# Editing a nanobody against a GDSL esterase/lipase

The target was a GDSL esterase/lipase from Pentapetalae.

Target sequence: MKQCVIEVIHAGEQLGAESTIPYLNPELAGEKLLVGANFASAGIGVLNDTGIQFLSIIRIYRQLEFFQEYQQRLSALIGPEQAQSRVNKGIVLIVLGGNDFVNNYFQPLSLRPRQYSLPDFARLVVTEYRKILKRLYELGARRVMVTGTGPLGCVPSELATRGRNGGCDPDAQRAAALYNPMLEQMLLSLNHEVGLDVFIAANTGNMLLDFIDNPQAYGLCPTNYCYIL

Starting nanobody: EVQLVESGGGLVQAGESLRLSCAASGSLRNINYMGWYRQPPGKQREGVAAISASGVTYYAESVKGRFAISKANAKNTVYLQMNSLRPEDTAVYYCKVFKLITEYWGQGTQVTVSS

Co-folded model of the target and the binder:
Amino acid sequence: MKQCVIEVIHAGEQLGAESTIPYLNPELAGEKLLVGANFASAGIGVLNDTGIQFLSIIRIYRQLEFFQEYQQRLSALIGPEQAQSRVNKGIVLIVLGGNDFVNNYFQPLSLRPRQYSLPDFARLVVTEYRKILKRLYELGARRVMVTGTGPLGCVPSELATRGRNGGCDPDAQRAAALYNPMLEQMLLSLNHEVGLDVFIAANTGNMLLDFIDNPQAYGLCPTNYCYIL
Amino acid sequence: EVQLVESGGGLVQAGESLRLSCAASGSLRNINYMGWYRQPPGKQREGVAAISASGVTYYAESVKGRFAISKANAKNTVYLQMNSLRPEDTAVYYCKVFKLITEYWGQGTQVTVSS
């Protein structure tokens, strides 16, 4: 389960010529702010009760507050006009939703399966995700890459002994099959609402890696500004 | 890198149907969606319909139930079937491909619906 989150964190390190620094790292100061920042916290989801079993998480709405604070620090460094321009032109990478299933709905003691069917839970997650994305837009994000969950519950076969019959968790695969189309529909709807193509479905697998490895194919220079949530 | 060629526009009477086509060529990997936008006379361009690479569709409320977007993957072509056309559907219709963070537009095709 951490493997899906780890893929996103590593992708953020490869999006520019220089790696982003975690927001709470004291070394994120001065000109290093110009590269961007990493706000990600392993184990979080869209829902506030996702990841409560983990000791030190920074929930998504707190990360949004840090993103706003980052912009204030950037404004103090380069002035408000240039700070807004960098935020507008920067790439925000956000990966949420997978943990709401693996670290919430499918946890043995979760109350969520008693409250929601799996399709209704996927709709709940997407509904709350829409609010998060609207907040990013209000904060000035204009280029937001939104990933789906990828293949939830697909664990690598144990290398030596089980490579022939490695399998994915069927419940997690069903969750991904329900959630990912709903996410895409929501992104199309949200872009229509804001009148701009801001929120880009970056399907997992090769699309994100292709962007990282070939930024010029997408009209980018190596020094693009990157924000990871 | 991506070229888009629209066709199928023209003059029709209210209540009639029209089918627009958009053929895409060039570097077509990692397309997020393809879609149709329109610009009515004297108005801003507005979204009409979109289809994702996985086949998820979206329609503007003003065309839902009357318009249908589809694609032929083997031909890299997206279609807009426009039924029950109204005078307010009169516009230049543009095809768009959104490839990750980059957008590509066609030249537009005129659709005129007379009463």

Every structure and effect described here came from prediction, not measurement.

## CDR3 and the CDR2 serines

The first design carried L100G in CDR3 (numbering is sequential along each chain). The binder's Leu100 had rested against target Met145, Phe211 and Tyr218. The edit was predicted to be unfavorable for binding, and the starting nanobody remained the template. The variant could not be placed reliably, perhaps because the loop, as it then stood, depended on leucine's hydrophobic contacts.

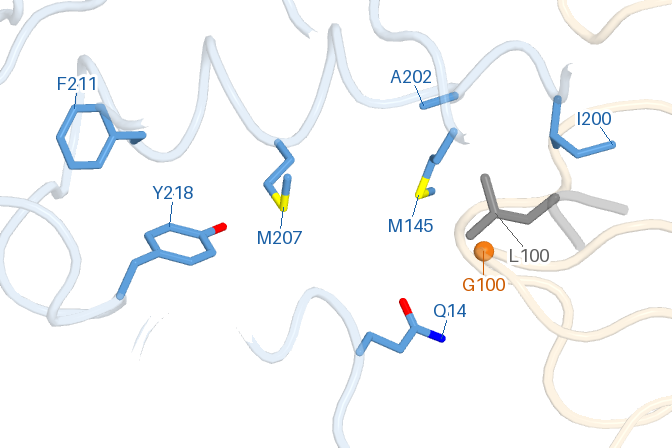
L100G near target Met145, Phe211 and Tyr218, with the old side chain gray, the new one orange and target residues blue. In every panel, a dashed line is a polar contact in that particular model; the text goes by what most predictions agree on, which may be fewer bonds.

In S52P+T102H, the serine being replaced had hydrogen-bonded to target Glu184, and the threonine to the backbone of target Tyr218. The computed binding outlook was negative. No trustworthy pose emerged. Proline cannot donate serine's hydrogen bond, but either edit could have been responsible.

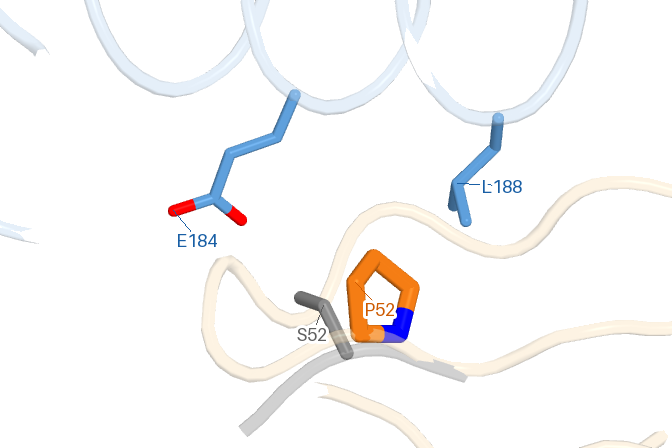
S52P laid onto the template's pose, beside target Glu184 and Leu188.

E103K reversed the charge of a CDR3 glutamate that sat close to target Asp197. With this edit introduced, binding was predicted to improve, and the design became the template. Lys103 lay against Asp197 and hydrogen-bonded to its backbone, while binder Leu100 and Thr102 gained packing with target Ala202 and Tyr218, respectively. Relief of the repulsion between two carboxylates was the likeliest reason.

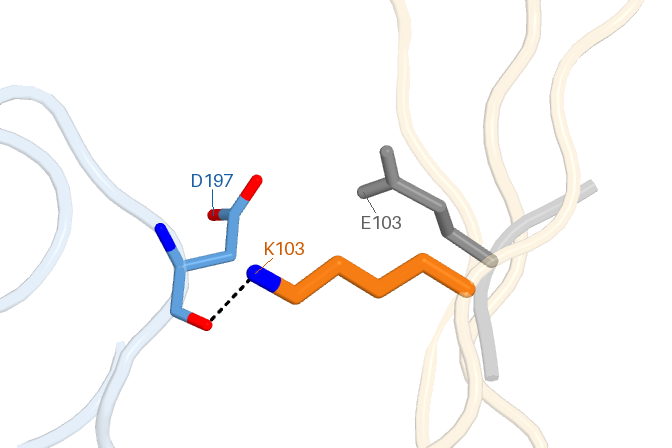
E103K beside target Asp197.

S54R+F98L altered a CDR2 serine that hydrogen-bonded to target Glu184 and a CDR3 phenylalanine that covered target Asp197 and Ile200. Modelled association was disfavored relative to the template. Arg54 formed a salt bridge with Glu184 and touched target Pro181, but Leu98 reached only Asp197. The binder's Tyr33 also lost Ile200, and its framework Tyr37 lost Asp197. These losses may have outweighed the salt bridge, though the edits were not separated.

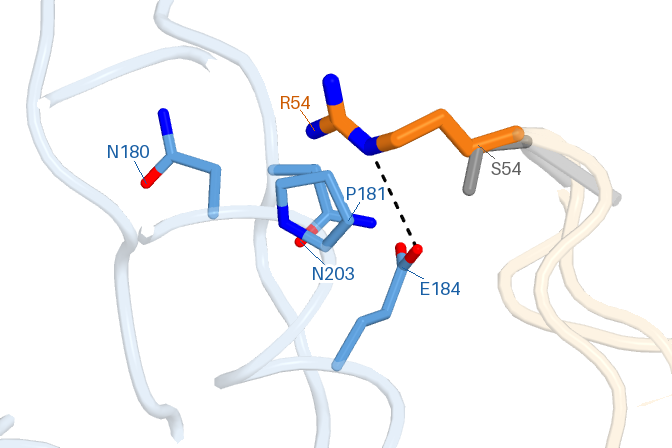
S54R with target Pro181 and Glu184.

S54D+T57W changed the same serine along with Thr57, which only grazed target Gln185. The variant's predicted affinity decreased, and its placement was uncertain. Aspartate might have been repelled by target Glu184, or the bulky tryptophan might have fitted poorly.

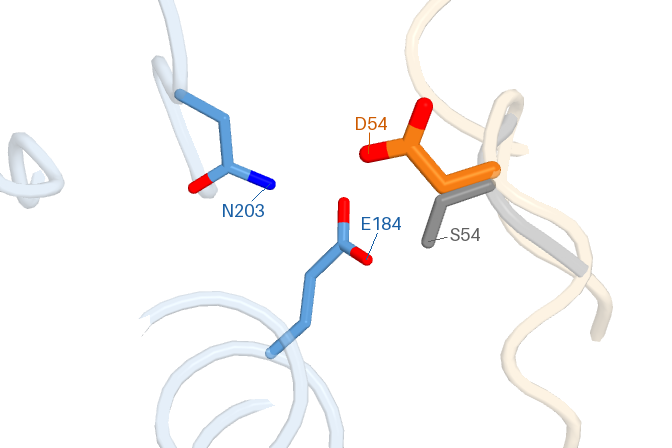
S54D near target Glu184 and Asn203.

## Tyr33 in CDR1

Y33A removed a ring that, in this template, lay against target Leu188 and Ile200. It was computed to be unfavorable for binding. There was no dependable pose to inspect, but a methyl group presumably covered too little of that hydrophobic surface.

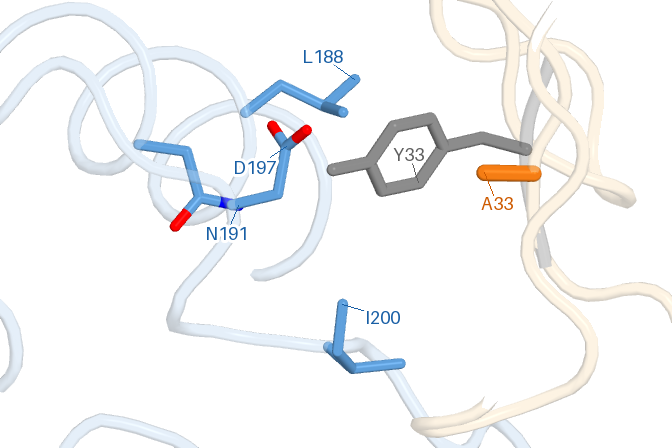
Y33A among target Leu188, Asn191, Asp197 and Ile200.

Y33R+Y104E replaced the same tyrosine and also CDR3's Tyr104, which just brushed target Ala217. The predicted binding outlook was strongly negative. The complex was poorly defined. Putting a charge against the target's leucine and isoleucine could have been costly, although the new glutamate may have contributed too.

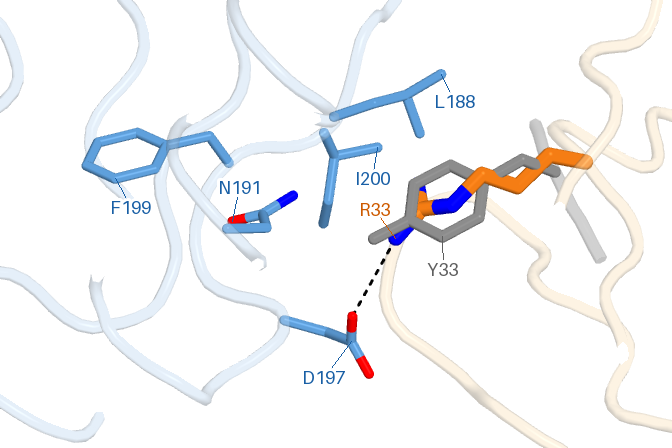
Y33R near target Leu188, Asp197 and Ile200.

## CDR3 against the target's strands

I101F enlarged a CDR3 residue that touched Ile91 and Met145 on the target's strands and Leu220 in one of its loops. With phenylalanine there, binding was expected to improve greatly, and this design became the template. Phe101 spread across target Arg143, Val144, Met145 and Ile200. Meanwhile, CDR1's Asn30 and Tyr33 lost packing with target Met207 and Ile200, respectively, and its Asn32 lost a hydrogen bond to the backbone of target Ala201. The broad, flat ring apparently suited the strands well enough to outweigh those losses.

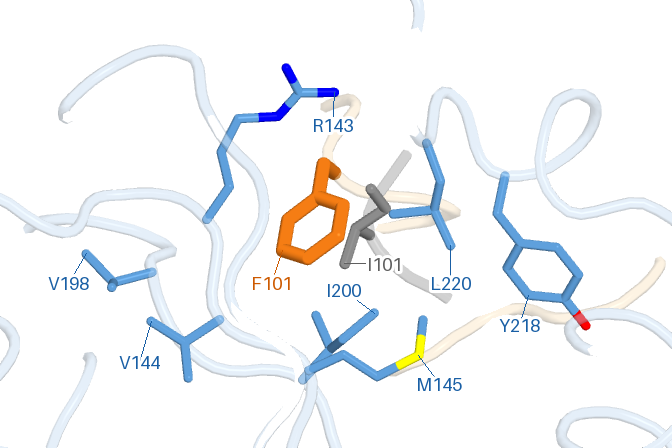
I101F against target Arg143, Val144, Met145 and Ile200.

## CDR2 and the target's helix

S52H exchanged the serine hydrogen-bonded to target Glu184 for a histidine. Predicted association was strongly disfavored relative to the template. His52 pressed against target Glu184 and Ala201 without keeping that bond, although binder Asn32 regained its bond to Ala201 and binder Leu100 reached target Met207. The position seemed to need a small hydrogen-bond donor, which also fitted the earlier proline design.

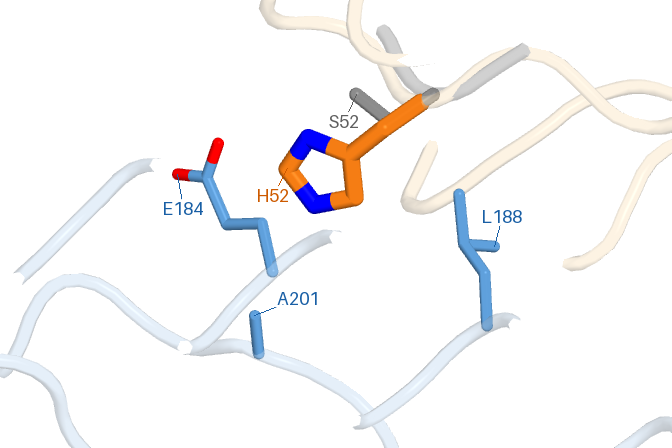
S52H with target Glu184, Leu188 and Ala201.

Y58G removed a CDR2 tyrosine that lay along Leu188, Ser189 and His192 of the target's helix and hydrogen-bonded to the histidine. The variant's computed affinity fell sharply. Gly58 retained only a glancing contact with Leu188. Losing the ring's coverage of the helix probably explained this, and glycine may also have loosened the binder's backbone.

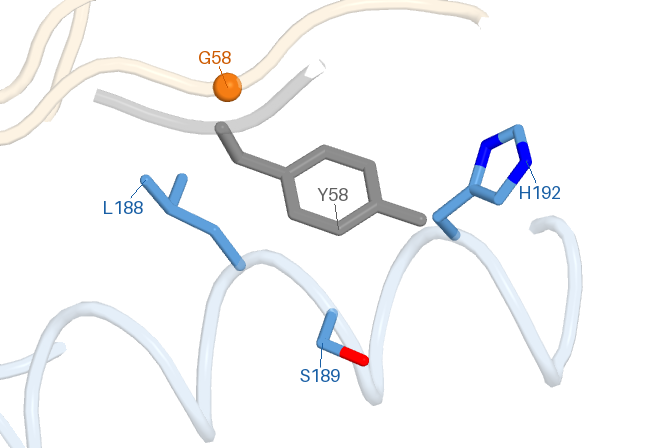
Y58G opposite target Leu188, Ser189 and His192.

A50I+F101R changed a CDR2 alanine at the edge of target Leu188 and the phenylalanine lying across the target's strands. The pair was predicted to be highly unfavorable for binding, and it gave no reliable pose. Arginine plausibly suited the largely hydrophobic strand patch poorly, particularly beside target Arg143, but crowding by isoleucine could not be excluded.

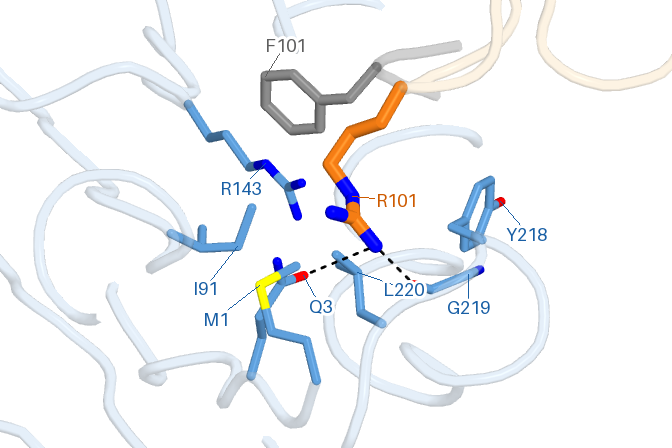
F101R near target Ile91, Arg143, Tyr218 and Leu220.

Next came Y33R+V56Y. Binder Tyr33 now touched target Leu188 and hydrogen-bonded to target Asp197, while CDR2's Val56 nestled among target Pro181, Glu184 and Gln185. The modelled binding outlook was strongly negative, with the binder's position unresolved. Both designs containing Arg33 had thus fared badly, but neither isolated it, and tyrosine may have been too large for the valine's place.

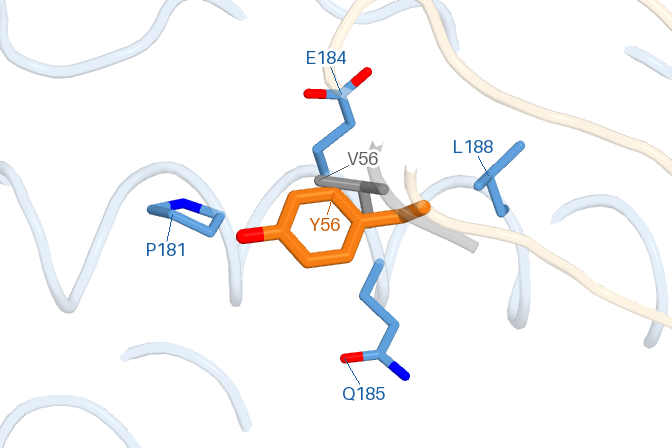
V56Y beside target Pro181, Glu184 and Gln185.

## Side-chain packing across the three loops

F98H+L100T made two CDR3 residues more polar. Phe98 had contacted target Asp197 and Ile200, whereas Leu100 by now leaned only on target Tyr218. With both edits introduced, binding was predicted to weaken greatly. His98 kept Asp197 but lost Ile200, Thr100 stayed on Tyr218, and binder Asn32 regained its bond to the backbone of target Ala201. Such modest changes did not explain so large a drop, though burying polar groups without partners might have mattered.

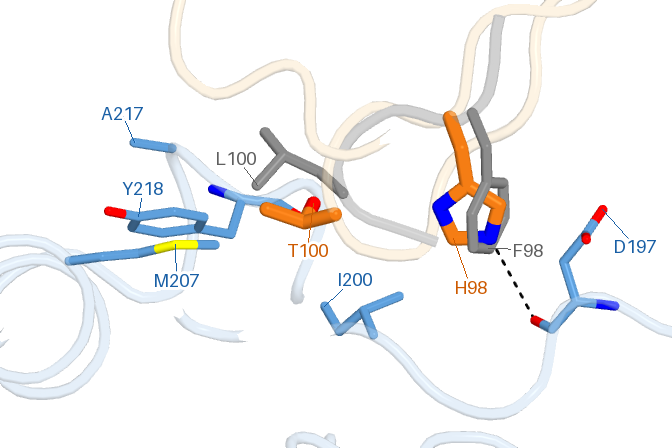
F98H+L100T with target Asp197, Ile200 and Tyr218.

S54I+V56L put larger aliphatic side chains in place of the serine bonded to target Glu184 and the valine seated on target Pro181, Glu184 and Gln185. Computed association was heavily disfavored relative to the template. No convincing pose was found. One or both side chains may have crowded CDR2 against the helix.

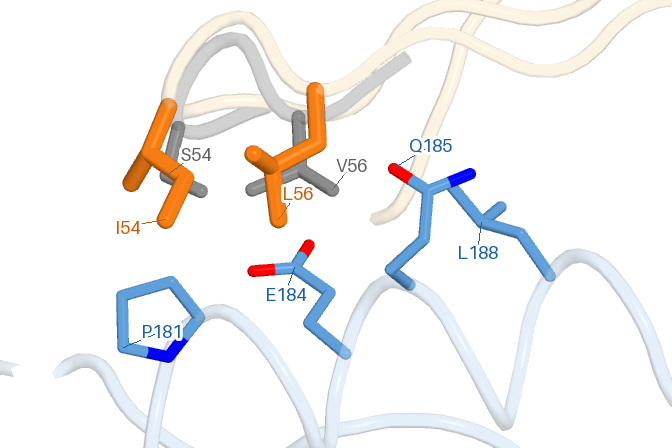
S54I+V56L along target Pro181, Glu184, Gln185 and Leu188.

F98V+L100G trimmed the phenylalanine over target Asp197 and Ile200 and removed the leucine side chain on target Tyr218. The variant's predicted affinity increased greatly, and it became the template. Val98 still touched Asp197, and Gly100 only skimmed Ile200 and Tyr218. The gains appeared in CDR1, where Asn30 packed against target Met207 and Tyr218 and Asn32 recovered its bond to the backbone of target Ala201.

A slimmer, more flexible CDR3 may have let the loops settle together more closely. L100G alone had been predicted to hurt the starting design, so its effect probably depended on the accompanying Val98 or on the Phe101 and Lys103 acquired since. Neither edit could be credited separately.

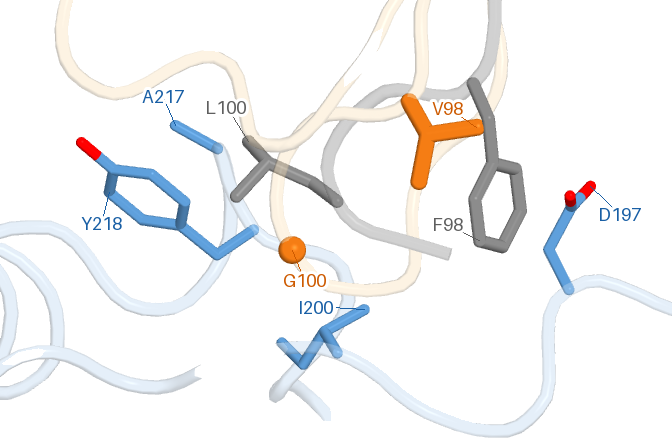
F98V+L100G near target Asp197, Ile200, Ala217 and Tyr218.

Y33L replaced the CDR1 tyrosine, which in this template rested on target Leu188 and hydrogen-bonded to target Asn191 and Asp197. It was computed to be very unfavorable for binding. Leu33 kept Leu188 but made neither bond, and binder Asn32, Ala50 and Val98 lost their respective contacts with target Ile200, Leu188 and Asp197. Hydrophobicity alone seemed insufficient, and the tyrosine's reach and hydroxyl probably helped seat its neighbors.

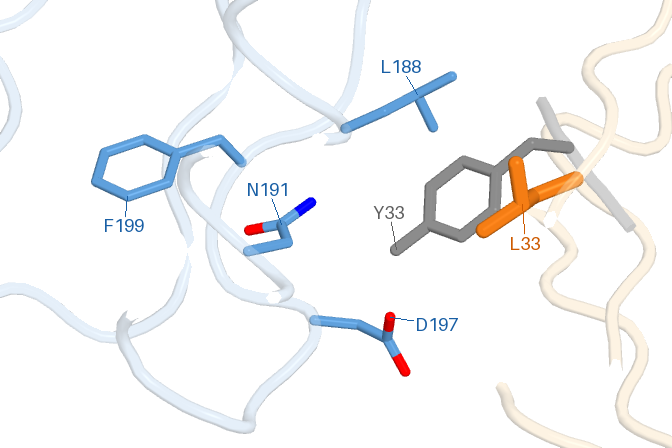
Y33L among target Leu188, Asn191 and Asp197.

S54I, this time alone, removed the hydroxyl bonded to target Glu184. The predicted binding outlook was neutral, and the template was retained. Ile54 lay against target Pro181 and Glu184, so packing may have compensated for the lost bond. This cast suspicion on V56L, or on the combination, in the earlier S54I+V56L design, although the template had changed in between.

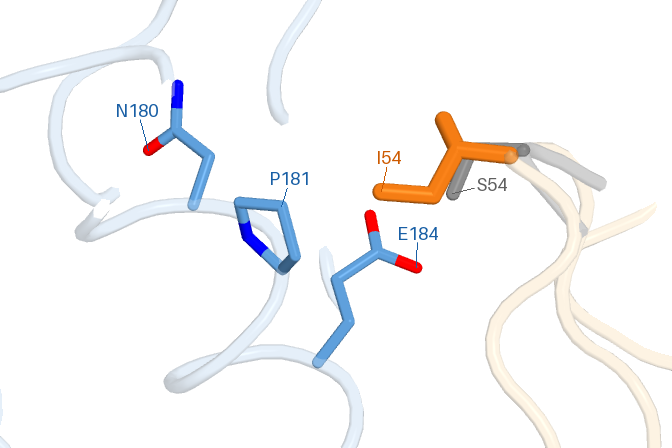
S54I beside target Asn180, Pro181 and Glu184.

## The whole interface

The best design carried F98V+L100G+I101F+E103K. It was predicted to bind far better than the starting nanobody, with a confidently modelled interface.

Final nanobody: EVQLVESGGGLVQAGESLRLSCAASGSLRNINYMGWYRQPPGKQREGVAAISASGVTYYAESVKGRFAISKANAKNTVYLQMNSLRPEDTAVYYCKVVKGFTKYWGQGTQVTVSS

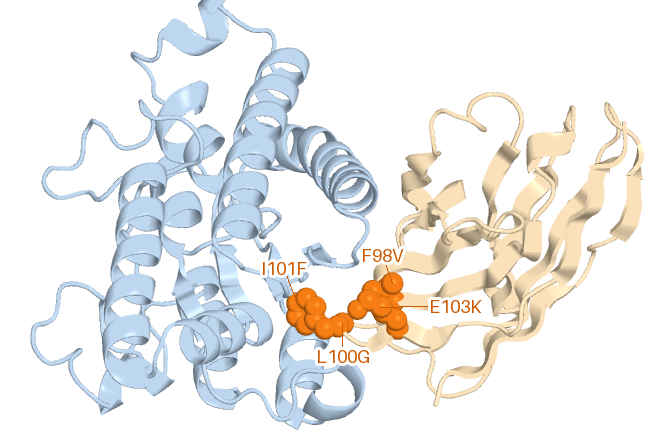
The final complex, with the target pale blue, the binder pale orange and the side chains that differ from the start as orange spheres.

In CDR3, the predictions favored an aromatic ring at position 101. In the final complex, Phe101 covered target Ile91, Arg143, Val144, Met145, Ile200 and Leu220, and shared a backbone hydrogen bond with target Tyr218. With that ring present, they favored the small pair Val98 and Gly100. Around target Asp197, which formed a salt bridge with binder Lys96, they preferred lysine to glutamate at binder position 103, and a tyrosine at 33 able to combine packing with hydrogen bonding.

Along the target's helix, they favored the original CDR2: a small hydrogen-bonding Ser52 facing target Glu184, an aromatic Tyr58 over target Leu188, Ser189 and His192, and, less certainly, a compact Val56. Binder position 54 accepted either serine or isoleucine.

The predictions argued against an acidic side chain beside target Asp197, a bulky replacement for binder Ser52, and loss of the binder's rings at 33 or 58. On the weaker evidence of paired edits, they also argued against arginine at binder positions 33 and 101, and against polar side chains at 98 and 100.